Recognition of the Rho GTPase-activating protein gacY by an antibody Fv

Target, gacY from Dictyostelium discoideum: APLEDVINRPDNPGEIPVLFEKGIAYLSRRGLQVEGLFRLSGANSQIKSLRQGFDQGEDVDLEDVEDVHTVAGLLKLYLRELPSPLFPFDLYSSFIEISKGEQTKPQKVESLKLLLSLLPPANKALSKHLFKFLGKVIENSSVNKMNSVNLSIVFAPNLLKDKEGNVMDAVADAQFVNQVVQLILDNINILF

Starting Fv: VH: QVQLVQSGAEVKKPGSSVKVSCKASGYIFSFYAMNWVRQAPGQGLEWIGYIYPIMGEANYNAKFQGRVTITVDKSTTTAYMELSSLRSEDTAVYFCARGPYTYTWSGPFDYWGQGTTVTVSS VL: DIQMTQSPSSLSASVGDRVTITCKASQDIEEYVAWYQQKPGKAPKFLIYAASSRQSGVPDRFSGSGSGTDFTLTISSLQPEDFATYFCQQYDRYPYTFGQGTKLEIK

Predicted starting complex, target first:
């Protein structure tokens, strides 16, 4: 379902999907010191079952989930399966132009600030919660081994896609997609 | 067009090590997991581990913990598997096999190397 | 670790026969099963993923079914090139594990 439809459901009281609210809360308590968070895989069947429970409006209790990587996988799956990516299709080329450009990093950050302000309200709210949480993951990178480079590689394909991209174009742009997400991760306090 | 070409057969003594190579072509090496699987004579298949070339991070089957190292050389698009402290039961054909693109999703192996026979005998 | 148990261990059949091979997982793995064909001295060839999805280029006579713990590979009309050993694999969780194989022989 589109993000805006999810946040307007009666069983979704907050400004972000309840799946994300519960997942971030779980990972804040149990995931920040876990090696390979977001990089290592949980069981596919467990992730699918949890996703189906949230999709059906069930009151899913993540406290029973023992495998931290299952909850991390759940968050990534949700982002990947959005009908329109968190960073929408019509902004894709604008994000890529920032990473390709020869501007200084401070200038690129100002351009990112403007571009992020153009996100729809639901996308903006989810981005803020997600990236503030990823900032905490990075703060613990000496233990969990997940710095901004690693997180950009994992998250970039889940956050933005070219609507008309083919395999060859996606490969050519992959480094720039990773780079712009890394730039956001390196500047969370300024951008959110 | 995807090809995985492995190094040649090896005969080794117990206690030694073997390093098998797997040269990849026809795809963007960095974006796909590379797995290693072995098959002892007359036996089934056994997963050893994998590596994501873009990060250089490997993950191993606990059965091989401490004896296996999986690495890549991105400049030559080649993966390596080194198995140490060899025993006679390590006699097998060793395969490299390409996994799926995504880091969050495990998946089946769509392209396999031709196999490398490793024989461990005194 | 998830154990995958195949049956039968071997099977004799004639060209044109319909054959089925089963694979049972020790735990619920939903649809996360693949099937491979292996001929002597060769690497496995990928046939089926997600229990029932055929890989590109695999003939229509190969089909898969199942979910949960019980899975089946069916060859609807056996051809001479289909005599091989067949393996199932779970890819639900690490470590990946394979069935012990089913050898399909010409009668």

Residues are numbered sequentially along each chain; antibody residues carry the label VH or VL, and unlabelled ones belong to gacY. The site was largely helical. On one side, VH lay against Arg39, Asn150 and the nonpolar residues Ile153, Val171 and Ala174. On the other, VL met a polar stretch containing Asn44, Ser45 and Lys48, while CDR-H3 reached Ser41, Lys76 and Leu77.

All structures and changes in binding were computed, not observed experimentally. Each mutant was made from, and compared with, the best design up to that point, called the reference.

1. VH Met55 to Gln, in CDR-H2, lowered predicted affinity, and the starting Fv remained the reference. Methionine had rested against Arg39, Asn150 and Ile153, whereas glutamine lost Asn150. New contacts elsewhere, including a hydrogen bond from VH Trp105 to Asn44, did not compensate. A polar amide was probably a poorer neighbour for Ile153 than the thioether had been.

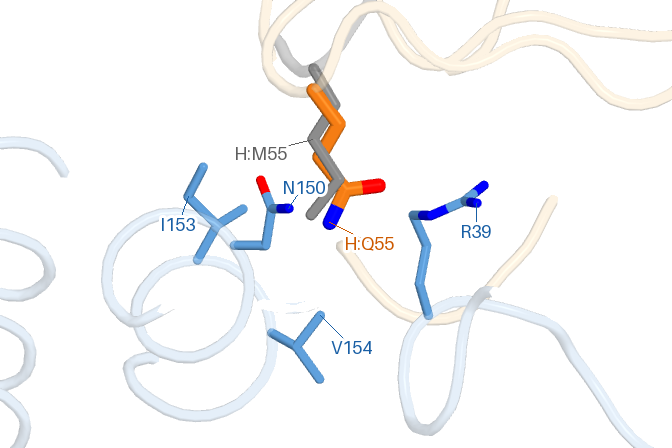
VH Met55 to Gln, with the old side chain in gray, the new one in orange, and gacY Arg39, Asn150, Ile153 and Val154 in blue. In every panel, a dashed line is a polar contact in that particular model; only those that persist from model to model count as bonds in the text.

2. VH Thr102 to Trp, in CDR-H3, left predicted affinity about the same and was not kept. Threonine had only grazed Arg80, while the indole lay across Ile153, Val154 and Pro157. The Fv shifted, however, parting VH Phe31 from Ala174 and VH Ile54 from Ile153. These losses may have cancelled the benefit of the new packing.

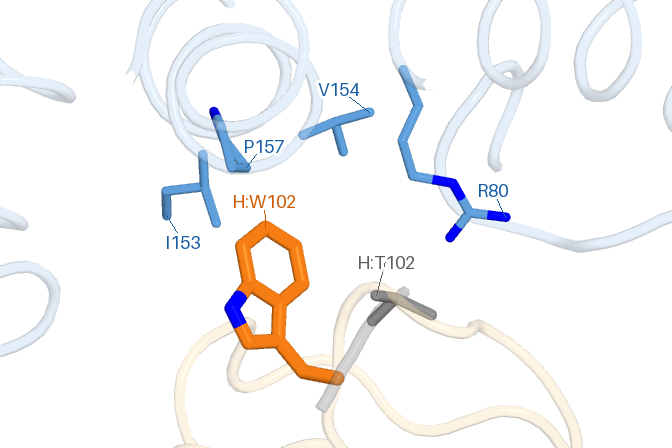
VH Thr102 to Trp, shown with Arg80, Ile153, Val154 and Pro157.

3. VL Asp92 to Thr, in CDR-L3, caused a large decrease in predicted affinity and was rejected. Aspartate had hydrogen-bonded to the backbone of Asn44 and Ser45 and to the Ser45 side chain, while its own backbone paired with that of Asn44. The mutant could not be placed reliably on gacY, so its contacts were unknown. Branched, neutral threonine presumably could not sustain this network.

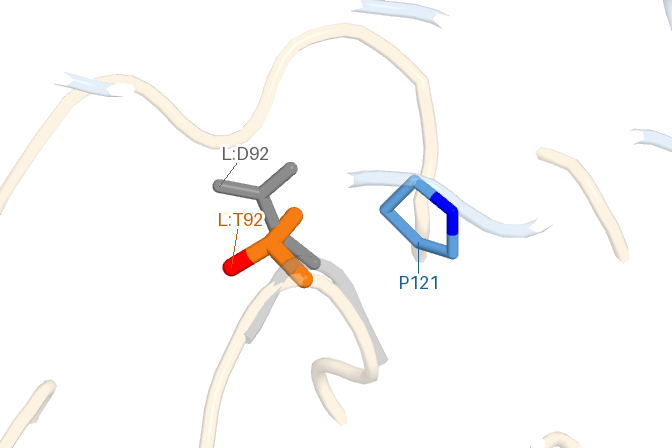
VL Asp92 to Thr, with the old binder laid onto the new pose and gacY Pro121 drawn.

4. VH Met55 to Phe was slightly superior by the score and became the reference. The ring kept methionine's contacts with Arg39, Asn150 and Ile153, although the backbone of VH Thr104 lost its hydrogen bond to Ser41. Taken with the glutamine mutant, this suggested a preference for a hydrophobic side chain, with a small advantage for a broad, rigid one.

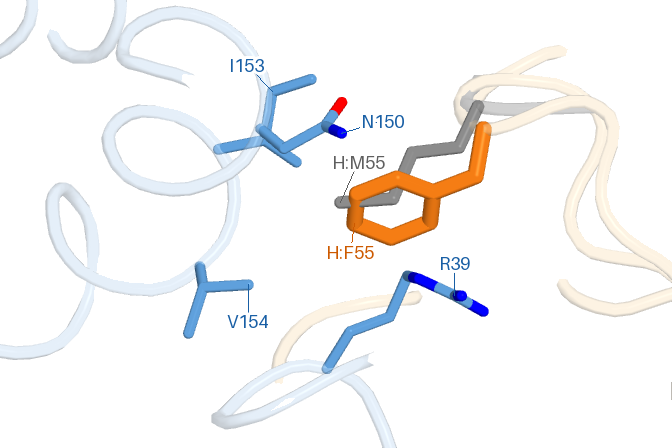
VH Met55 to Phe, shown with Arg39, Asn150, Ile153 and Val154.

5. VL Asp92 to Asn was expected to give a much weaker binder, and aspartate was retained. Again, no dependable binding geometry emerged to compare with the original bonds to Asn44 and Ser45. Asparagine has nearly the shape of aspartate, but lacks its charge and replaces an acceptor oxygen with a donor group. Both mutations at this position thus pointed to a need for the carboxylate, a good partner for backbone NH groups near the start of a helix.

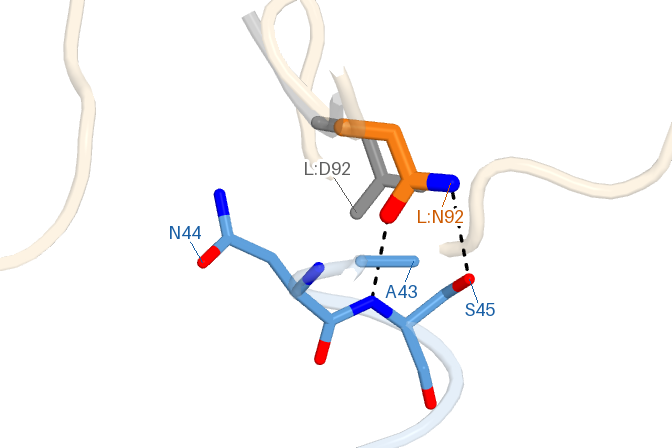
VL Asp92 to Asn, shown with Ala43, Asn44 and Ser45.

6. VL Glu30 to His, in CDR-L1, made little difference to predicted affinity, so the reference stood. Histidine stayed against Ser45 and Lys48 but exchanged the salt bridge to Lys48 for a hydrogen bond to Ser49. Either the new contacts compensated or the bridge had been worth little, perhaps because VL Glu31 could pair with the same lysine.

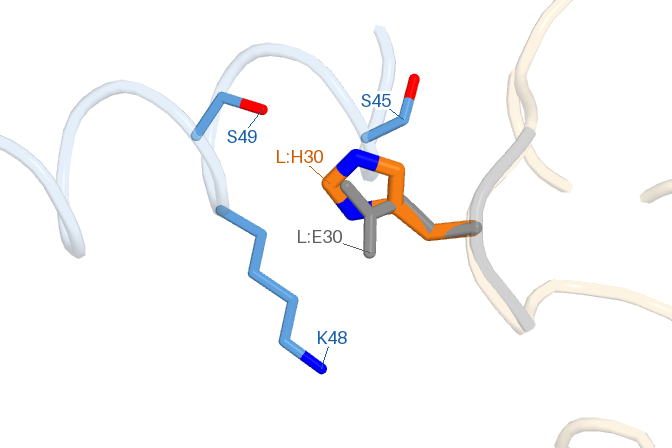
VL Glu30 to His, shown with Ser45, Lys48 and Ser49.

7. VH Tyr103 to Asp, in CDR-H3, raised predicted affinity slightly and was carried forward. The residue kept its backbone hydrogen bond to Arg80 and its contact with Pro157, but no longer reached Ile153. The contacts did not explain the gain. A negative charge near Arg80 may have helped, although no salt bridge appeared in this model.

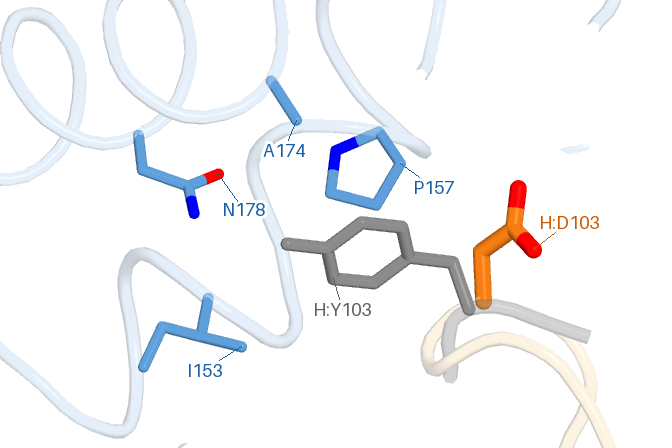
VH Tyr103 to Asp, shown with Ile153, Pro157, Ala174 and Asn178.

8. VH Tyr50 to Trp, in CDR-H2, was inferior by the score and was dropped. Tyrosine had just brushed Leu40, and tryptophan made only glancing contact with Arg39 and Leu40. Elsewhere, VH Glu57 gained a salt bridge to Arg39, but VH Ser106 lost a hydrogen bond to Asn44. The larger ring may have disturbed neighbouring loops while adding little packing of its own.

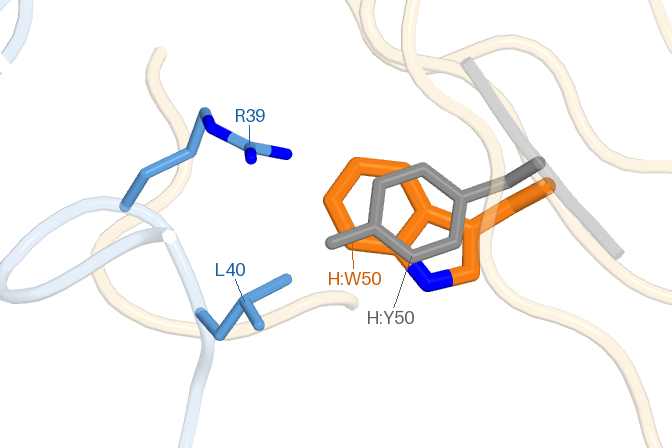
VH Tyr50 to Trp, shown with Arg39 and Leu40.

9. With VL Glu30 to Ala, predicted affinity was essentially unchanged, and the mutation was not adopted. Alanine still touched Ser45 but gave up both the packing and the salt bridge with Lys48, against which VL Glu31 now settled. As with histidine, the charge at VL position 30 appeared dispensable.

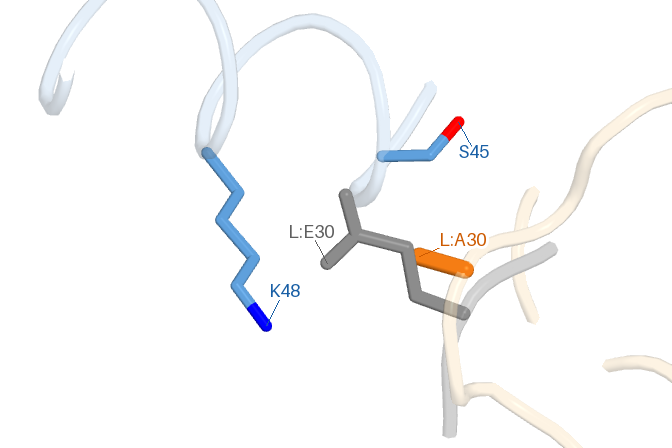
VL Glu30 to Ala, shown with Ser45 and Lys48.

10. VL Glu30 to Ser gave a small increase in predicted affinity and supplied the next reference. Serine remained against Ser45 and replaced the salt bridge with a hydrogen bond to Lys48. Its hydroxyl offered an interaction unavailable to alanine, plausibly at a lower cost in desolvation and lost mobility than glutamate paid.

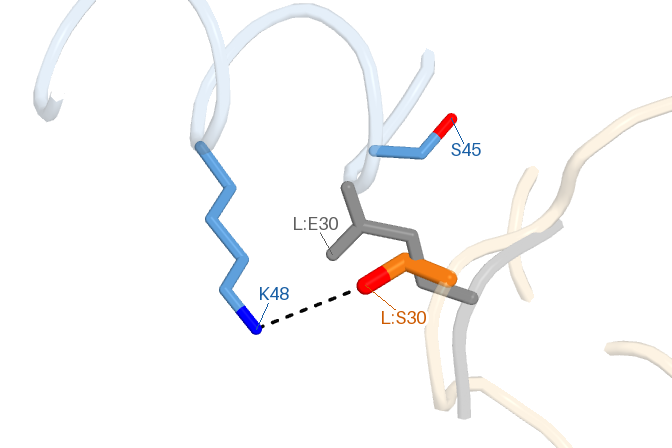
VL Glu30 to Ser, shown with Ser45 and Lys48.

11. VH Ile54 to Asn in CDR-H2, combined with VH Trp105 to Ile in CDR-H3, was about level with the reference by the score, and neither was kept. Asparagine preserved the contact with Ile153. Where tryptophan had leaned on Lys76 and Leu77, isoleucine met Asn44, Ile47 and Leu77, and its backbone bonded to Ser41. Elsewhere, VH Glu57 formed a salt bridge to Arg39 while VH Phe55 left Ile153. Gains and losses may have balanced, but the effects of the mutations could not be separated.

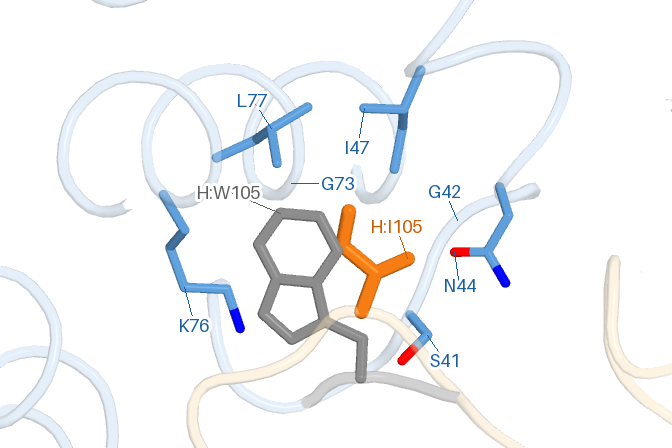
VH Trp105 to Ile, shown with residues including Ser41, Asn44, Ile47, Lys76 and Leu77.

12. VH Glu57 to Tyr in CDR-H2, together with VH Thr102 to His, scarcely altered predicted affinity, leaving the reference in place. Tyrosine kept the contact with Arg39 and extended to Lys145. Histidine lay against Ile153 and Pro157, where threonine had lacked a stable partner, and VH Asp103 gained a salt bridge to Arg80. Why these additions brought no net benefit was unclear.

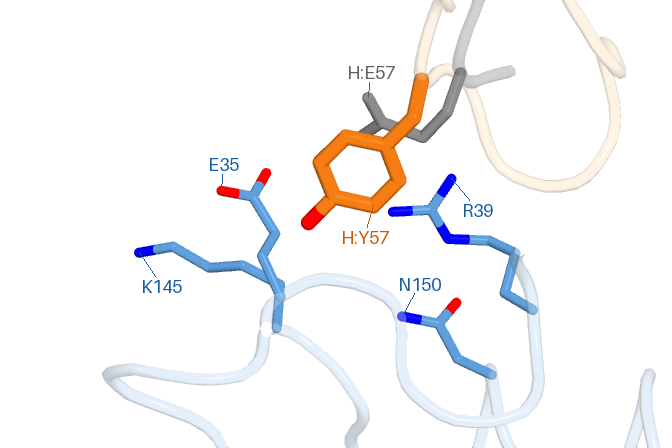
VH Glu57 to Tyr, shown with Glu35, Arg39, Lys145 and Asn150.

13. VH Phe31 to Tyr in CDR-H1, together with VH Thr102 to Tyr, was expected to give a much stronger binder, and both entered the reference. VH Tyr31 added Val171 to the existing contact with Ala174. VH Tyr102, replacing the unengaged threonine, covered Ile153 and Pro157 and hydrogen-bonded to Asn178. A phenol suits a nonpolar patch with a polar rim, and neither tryptophan nor histidine had made that bond. Neither tyrosine was tested alone, however, so the gain could be assigned only to the pair.

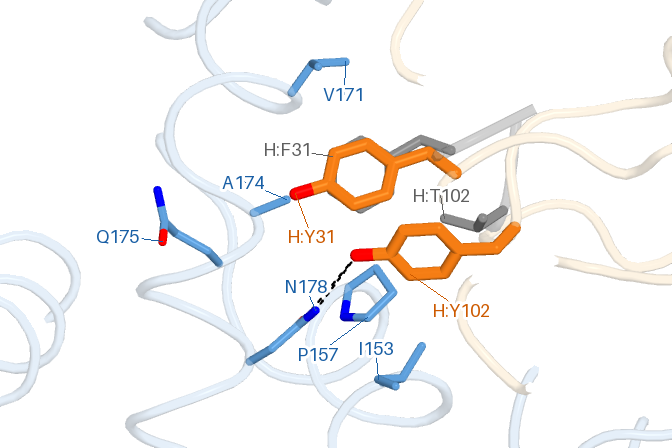
VH Phe31 to Tyr and VH Thr102 to Tyr, shown with Ile153, Pro157, Val171, Ala174, Gln175 and Asn178.

14. VH Ile28 to Lys, in CDR-H1, had no clear effect on predicted affinity and was set aside. Lysine touched Val171 as isoleucine had, presumably through its methylene groups. Across the interface, Lys48 exchanged its hydrogen bond with VL Ser30 for one with VL Tyr32.

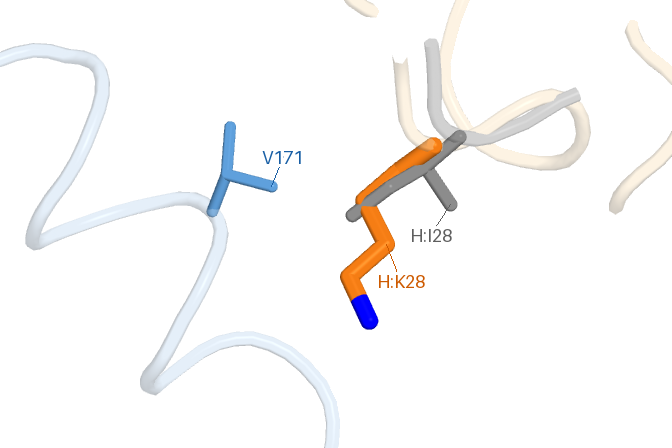
VH Ile28 to Lys, shown with Val171.

15. VL Tyr32 to Leu, in CDR-L1, roughly matched the reference by the score and did not replace it. Leucine maintained the packing against Asn44, suggesting that this contact did not require a ring. The backbone of VL Asp28 gained a hydrogen bond to Ser45, while some packing elsewhere was lost, including that of VH Tyr102 against Pro157.

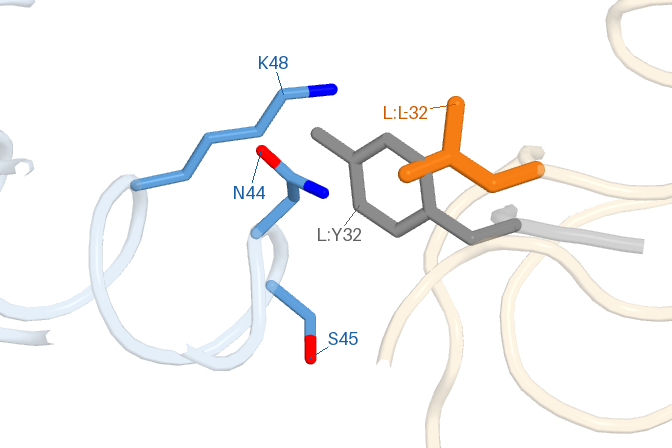
VL Tyr32 to Leu, shown with Asn44, Ser45 and Lys48.

16. After VL Glu31 to Gln, in CDR-L1, predicted affinity stayed much the same, and glutamate was retained. The salt bridge to Lys48 became a hydrogen bond, while VH Trp105 lost contact with Arg80 and VL Tyr94 with Ser41. A neutral polar partner apparently served this lysine about as well as a charged one.

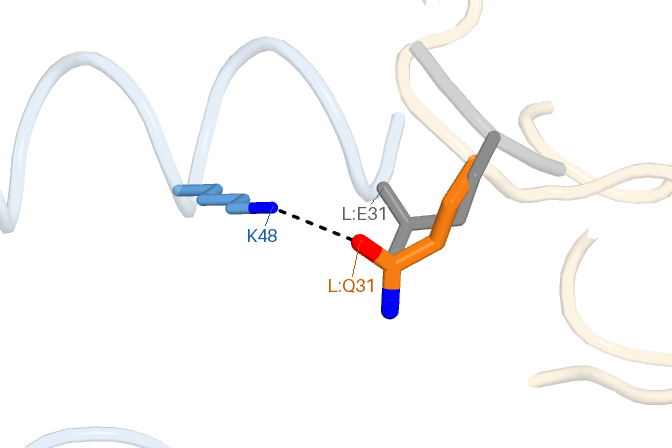
VL Glu31 to Gln, shown with Lys48.

The best design of the series was mutant 13, whose predicted affinity was far higher than that of the starting Fv and whose interface was modelled with confidence. It carried VH Phe31 to Tyr, VH Met55 to Phe, VH Thr102 to Tyr, VH Tyr103 to Asp and VL Glu30 to Ser.

Final Fv: VH: QVQLVQSGAEVKKPGSSVKVSCKASGYIFSYYAMNWVRQAPGQGLEWIGYIYPIFGEANYNAKFQGRVTITVDKSTTTAYMELSSLRSEDTAVYFCARGPYYDTWSGPFDYWGQGTTVTVSS VL: DIQMTQSPSSLSASVGDRVTITCKASQDISEYVAWYQQKPGKAPKFLIYAASSRQSGVPDRFSGSGSGTDFTLTISSLQPEDFATYFCQQYDRYPYTFGQGTKLEIK

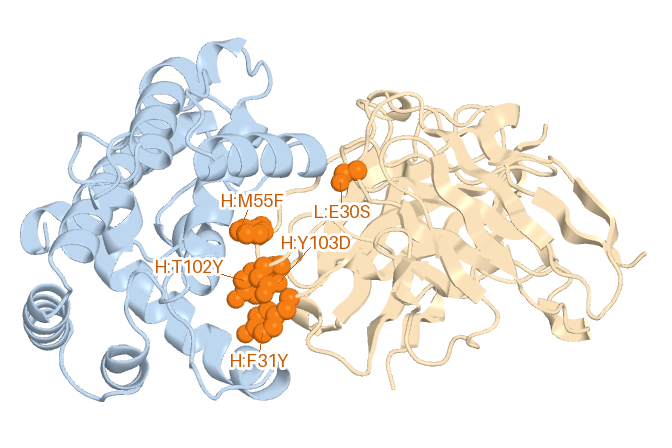
The final complex, with gacY in pale blue, the Fv in pale orange and the side chains that differ from the start as orange spheres.

Overall, the predictions favored a precise polar anchor on one side of the site and aromatic packing on the other. The anchor was the carboxylate of VL Asp92 against Asn44 and Ser45. The packing came from tyrosines at VH positions 31 and 102, which together spanned Ile153, Pro157, Val171 and Ala174 and bonded to Asn178, supported by a hydrophobic residue, preferably phenylalanine, at VH position 55. Aspartate at VH position 103 and serine at VL position 30 were mildly preferred, and Lys48 did not appear to need a charged partner. Extra contacts alone were no assurance of higher predicted affinity. The predictions argued against a polar amide at VH position 55, the bulk of tryptophan at VH position 50 and, above all, replacing VL Asp92, even with a neutral side chain of similar shape.